Designing a minibinder against a GPP34 family phosphoprotein

The target is a GPP34 family phosphoprotein from Micrococcales, or possibly one domain of it.

Target sequence: MAIDDNARIQHAGARNAGGSPSQTATRLLIILDVLGDPITAPPQGLDAVSKVASLTRLEKLDFWLRNPDYLAGDLMTDYEDGLLTFDEVQPHLQRMLSGGAPSLHRYPMSRYLYGAYDRVDNALSILKTYGQIAHRRNGESGGKTRRDYFLLRSGRETLQKMRAGIPELRWYDEQAAAIMLLADAAQGARARRRQYMHPEYKDADHGSLIPPILDRVLVRADELGFALLDDTNKVATA

The site is mostly helical. It combines nonpolar target residues, including L127, M162, I166 and L169, with polar ones such as S20, S22, Q23 and Q132 and the charged K161 and E168.

Starting binder, 74 residues: NKKKKLKKKIKKKANKALKKNDPGSIDVFFFFIAIHFLIDLVEDDEALDALEKALKEENPSPESILKIVKEFSP

Co-folded model of the target and the binder:
């Protein structure tokens, strides 16, 4: 290959002023590891350990992982619809909305301006080049195709090493646990429809910023009685 | 943004040290991804300056670079 992989990763980071290919690749590893379907019969020639069935599903899971305000909103919607209990939702809202959450470049920094959807493609290419993931087309003889994305054992081992050395990744594991509560987390088409129910997302132009919705999420959480107690230093004292 | 520019500079220095290893190795990818991730977590400007200086002082192994970067991340 004529392209130096380290230079490729470095170049991608330089072109995206707020972007971090390493953070995106790390999130995709976590998504595949935690939210992917376990594999009992790996595809021939792949040492695969889990699978996510489409790019659309990967992108929607990453959207929730990157956007705690939207995730919190969707949890509250499922709570109001009777699909989740107060006790299932409360600890996740407190973690995400307390203002004390660890800095993994939450909110605006996780939503990079340039090609927010295209960054998943770059990170997938890096992970594939380094043998962390693979993909396969399905349905080729029926005329319909879709792409399955596989976490390879090497990718699980990389993530295991990262978790041992980087305690901050626990934030992503807890966010993935919250995503698992959503009624349609496993279904890319429903995840896309749910995103379009947010006017801030539905009305955004392609390639533009998706606006934060934190202010209305905080109001909604208060109206529903969720406790968001833990911001002793950022709240104006009485 | 001065912080972003400094992070890019620090990542370039780390990449130069990593290039002395086989880029196809799975261990090299682990070091690459972990080091870059941790650099991105550093928000304090004084910590970033100190990290840049610490990476200049020798021709370190990937393990040494990771250890240095961990000392400066939150």

The binder meets the site mainly through helix 2, which presents the hydrophobic F29, F30, I33, F37 and L38. Near the ends of this stretch, binder D27 forms a salt bridge with target K161, and binder D40 hydrogen bonds to target S20 and S22. All structures here are modeled, and every statement about binding is a prediction drawn from them rather than a measurement. Changes are always to the binder, and each mutant is built on the current lead and compared with it.

Mutant 1. With K70→R, predicted affinity is higher. The lysine, in helix 4, only grazes target G165, whereas the arginine forms a salt bridge with target E168. Its longer reach and broad charged tip probably make that carboxylate easier to meet. This mutant becomes the current lead.

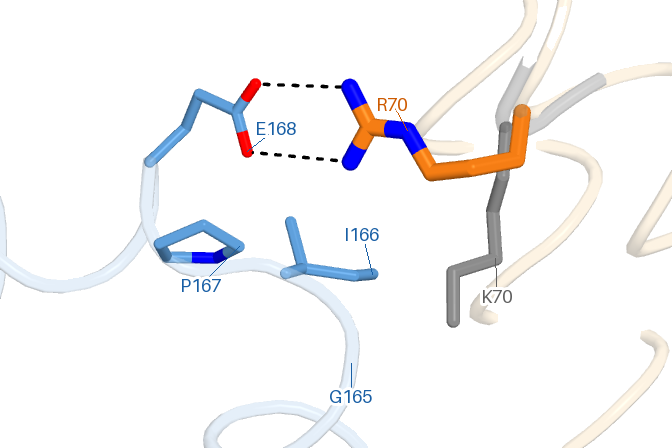
K70→R beside target G165, I166, P167 and E168, with the old side chain in gray, the new one in orange and target residues in blue. Only one of the repeated predictions is pictured each time, with dashes for its possible hydrogen bonds; only those that persist from model to model count as bonds in the text.

Mutant 2. F29→Y/L38→M is strongly disfavored by the calculation. In the current lead, binder F29 rests against target L127, Y130, Q132 and T158, and binder L38 against target I166. The mutant cannot be placed reliably, so its contacts are unknown. The added hydroxyl may lack room, or the flexible methionine may fit less well, but the two effects cannot be separated. Neither change is kept.

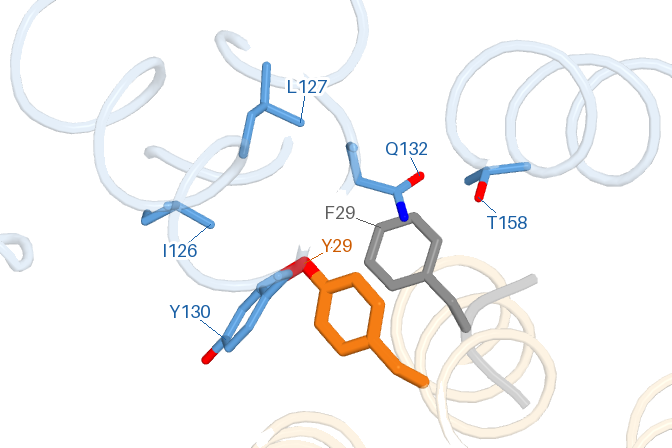
F29→Y among target I126, L127, Y130, Q132 and T158.

Mutant 3. F29→L/I33→T is expected to be a much weaker binder and is dropped. It removes the aromatic ring at position 29 and puts a smaller, polar residue where binder I33 meets target S22 and M162. No dependable bound arrangement emerges. Loss of hydrophobic surface on helix 2 is a plausible cause, through either change or both.

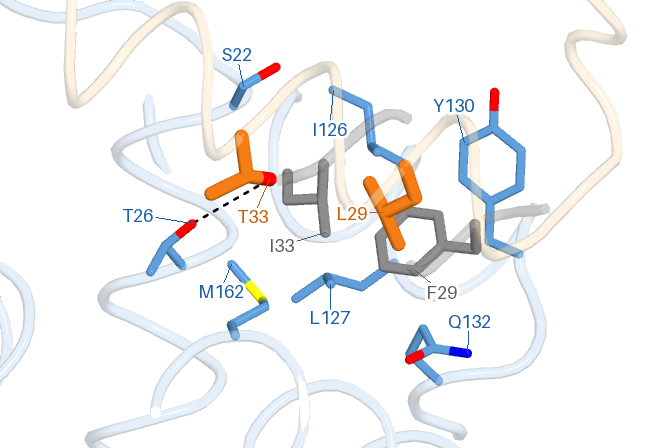
F29→L/I33→T with target residues including S22, L127, Y130 and M162.

Mutant 4. V42→I/S73→I improves predicted binding, and both loop changes pass into the current lead. Position 42 has no lasting target contact with either side chain. Binder S73 has none either, and I73 only brushes target E168. Elsewhere, binder D40 now nestles against target S20. A subtle adjustment of fit is possible, but these contacts explain little of the gain.

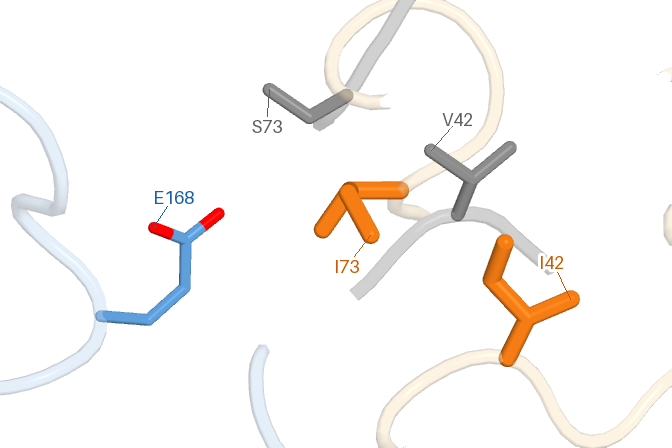
V42→I/S73→I, shown with target E168.

Mutant 5. The calculation favors I26→N/I33→L, which becomes the current lead. Binder I26, in helix 2, has no persistent partner, but N26 hydrogen bonds to target Q132 and T158 and to the backbone of S154, a residue it also lies against. Binder L33 keeps the isoleucine's contacts with target S22 and M162, and binder F29 gains target I126. The amide, able to both donate and accept hydrogen bonds, offers a plausible explanation, though the leucine's shape may also help and neither change is tested alone.

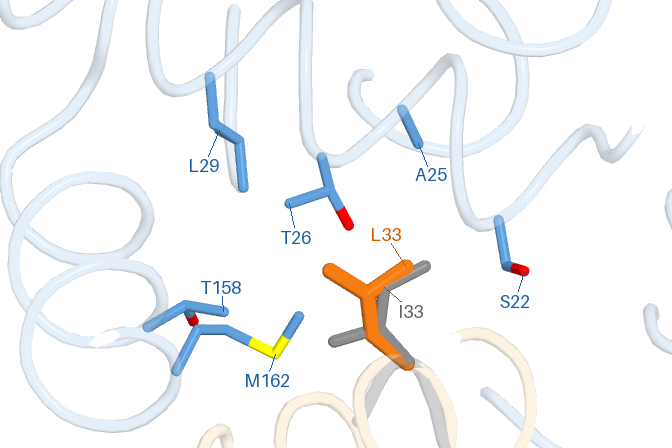
I33→L near target S22, A25, T26, L29, T158 and M162.

Mutant 6. S64→E leaves predicted binding essentially unchanged. Neither residue at this helix 4 position engages the target, so the new charge presumably has nothing there to pair with. The current lead stands.

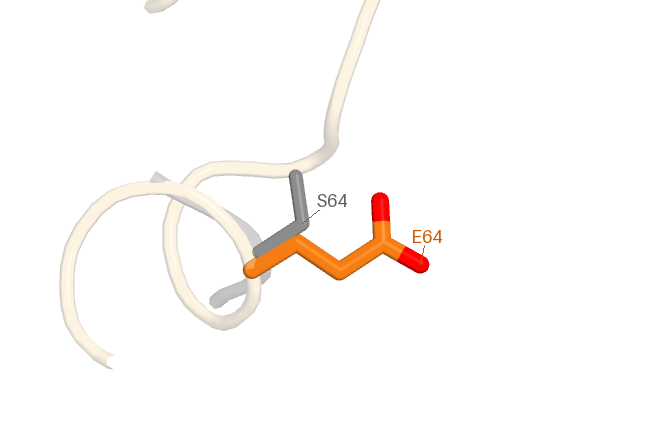
S64→E, with no target residue close enough to draw.

Mutant 7. For N26→D/F37→Y, predicted affinity is lower, and the pair is set aside. Binder D26 loses all of the asparagine's target contacts, perhaps because a carboxylate cannot donate hydrogen bonds. Binder Y37 still sits against target Q23, T26, I166 and L169, but lacks the phenylalanine's contacts with M162 and Y172 and its backbone hydrogen bonds to S22 and Q23. Either set of losses could matter.

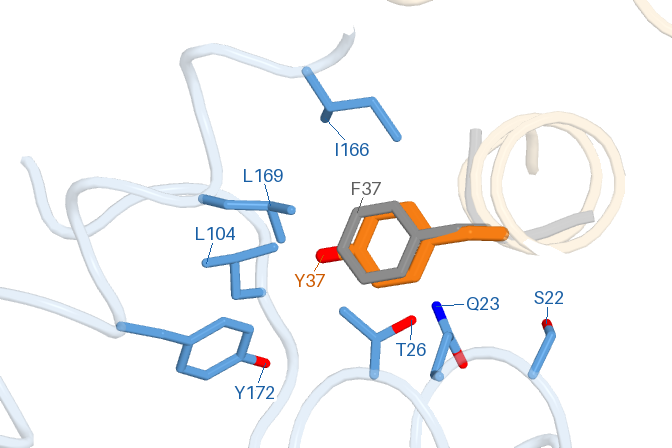
F37→Y with target residues including Q23, T26, I166, L169 and Y172.

Mutant 8. F37→Y alone is expected to bind about as well as the current lead and is not adopted. The tyrosine keeps the backbone hydrogen bond to target S22 and most of the ring's contacts, while giving up M162, Y172 and the bond to Q23. Since this is tolerated, the decline in mutant 7 probably comes from N26→D.

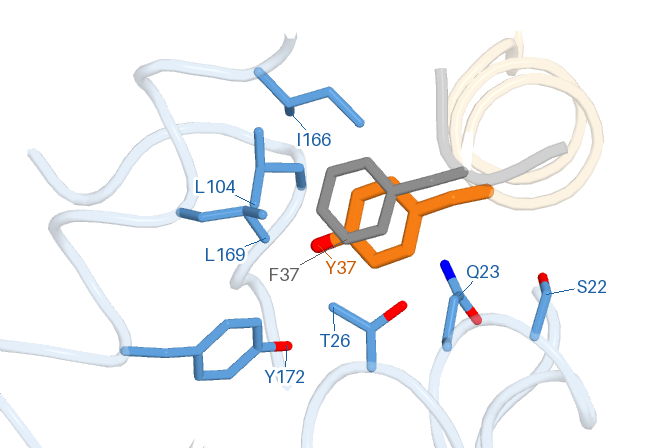
F37→Y amid target S22, Q23, T26, L104, I166, L169 and Y172.

Mutant 9. L18→G/S25→R reduces predicted binding and is discarded. Neither position holds a target contact before or after, so the contacts do not account for the result. Glycine might destabilize helix 1, or arginine might disturb the loop leading into helix 2.

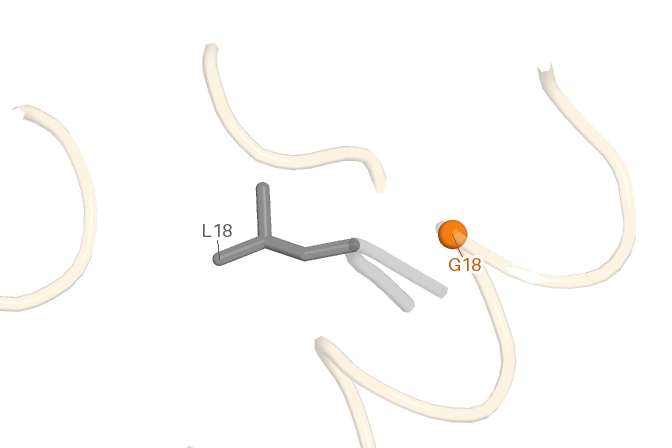
L18→G, with the old binder laid onto the new pose and no target residue near enough to draw.

Mutant 10. With K12→N/P23→Y, predicted affinity is about the same. These positions, in helix 1 and a loop, form no sustained target contact in either version, which fits the neutral result. Neither change is carried forward.

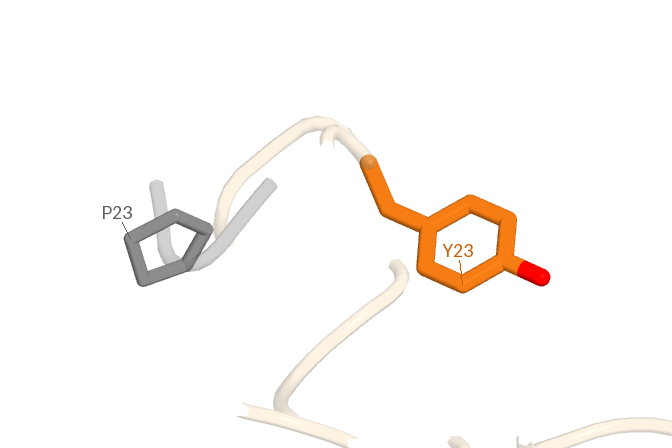
P23→Y, with the old binder overlaid on the new pose and no target residue within drawing range.

Mutant 11. D40→L/L41→A sharply lowers predicted affinity. Binder L40 still touches target Q23, but its side chain cannot make the aspartate's hydrogen bonds to S20 and S22. In the adjoining loop, A41 hardly reaches target L104, which L41 leans on. The binder shifts: its F32 and H36 move against target S22, while F37 loses both backbone hydrogen bonds and its packing with target Q23. The original pair seems to hold this end of helix 2 in place, though their shares are unresolved, and both are retained.

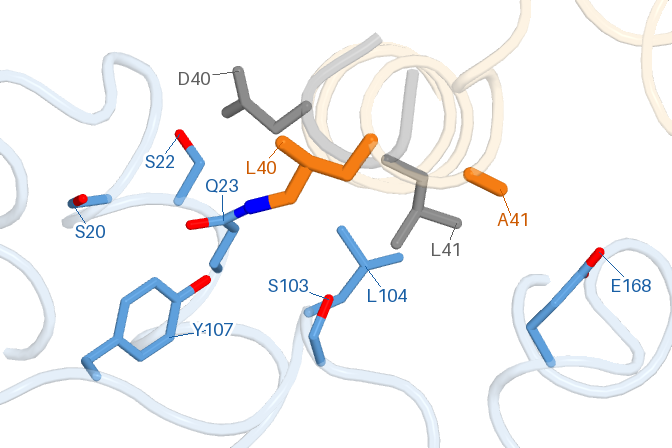
D40→L/L41→A with target residues including S20, S22, Q23 and L104.

Mutant 12. K4→E is neither favored nor disfavored by the calculation. The lysine in helix 1 makes only glancing contact with target N16, and the glutamate has no stable partner on the target. That contact appears dispensable, and the current lead stays as it is.

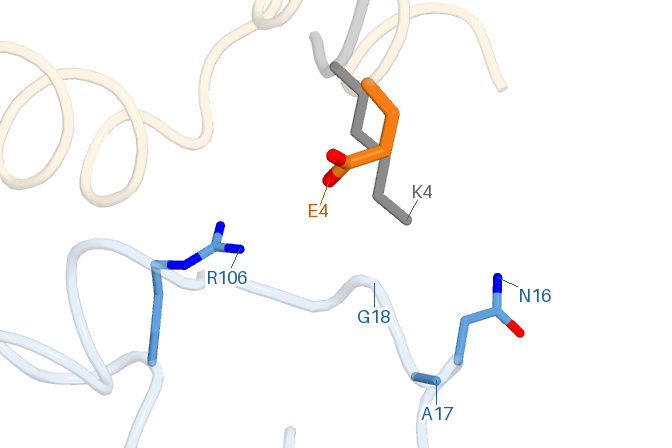
K4→E near target N16, A17, G18 and R106.

Mutant 13. F37→Q is expected to be a weaker binder and is not kept. Glutamine stays against target Q23 and T26 and adds a hydrogen bond to T26, but loses M162, I166, L169, Y172 and both backbone hydrogen bonds. Binder D40 also loses its packing with target S20. Given that tyrosine is tolerated, the position likely needs a large ring to cover the nonpolar patch, and one new hydrogen bond does not compensate.

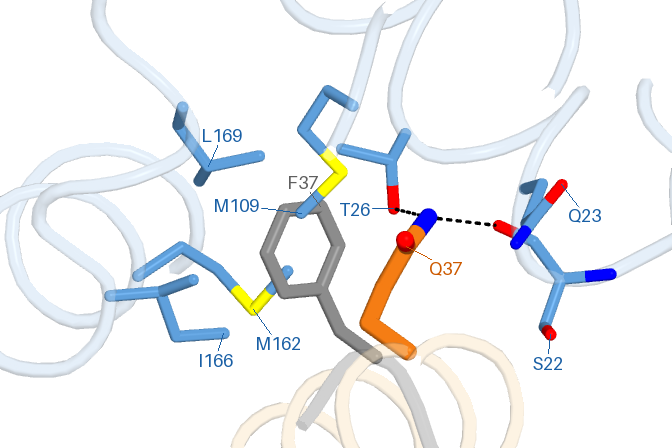
F37→Q with target residues including Q23, T26, M162, I166 and L169.

Mutant 14. After K12→R, predicted binding is effectively unchanged. The change preserves the positive charge in helix 1, and neither side chain holds on to the target. The current lead keeps its lysine.

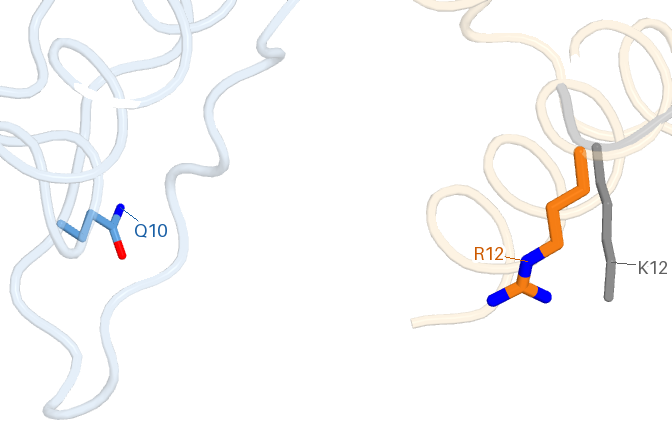
K12→R, shown with target Q10.

Mutant 15. A34→R greatly reduces predicted binding and is rejected. The alanine in helix 2 lies against target M162. Arginine keeps that contact, adds G165 and I166, and hydrogen bonds to the G165 backbone, so the contacts alone do not explain the drop. A bulky, charged group probably pays heavily for crowding into this nonpolar spot and shedding its water.

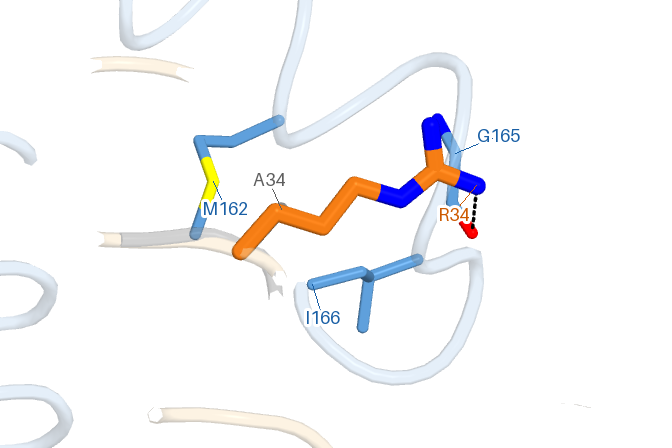
A34→R beside target M162, G165 and I166.

The best design overall is mutant 5, which carries I26→N/I33→L/V42→I/K70→R/S73→I. Its predicted binding is far better than that of the starting binder, and its interface is modeled with confidence.

Final sequence: NKKKKLKKKIKKKANKALKKNDPGSNDVFFFFLAIHFLIDLIEDDEALDALEKALKEENPSPESILKIVREFIP

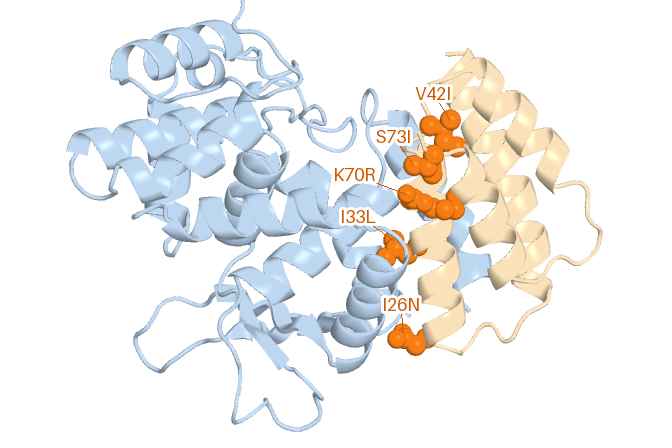
The whole final complex, with the target in pale blue, the binder in pale orange and side chains that differ from the start as orange spheres.

For this target, the predictions favor a helix with a hydrophobic face and polar anchors at both ends. Binder F29, F30, L33, A34, F37 and L38 form the face, covering the target around L127, Y130, M162, I166 and L169, and binder L41 extends it to target L104. Position 37 suits an aromatic ring, either phenylalanine or tyrosine, and position 34 suits the small alanine. At one end, the binder's N26 amide bonds to target Q132, S154 and T158, while binder D27 pairs with target K161. At the other, binder D40 bonds to target S20 and S22. An arginine at binder position 70 adds a salt bridge to target E168.

The predictions argue against bulk and charge at 34, glutamine at 37 and probably aspartate at 26. They also disfavor F29→Y/L38→M, F29→L/I33→T and D40→L/L41→A, each tested only as a pair. The changes tried at binder positions 4, 12, 23 and 64 make little computed difference, but L18→G/S25→R is best avoided even though it makes no lasting contact with the target.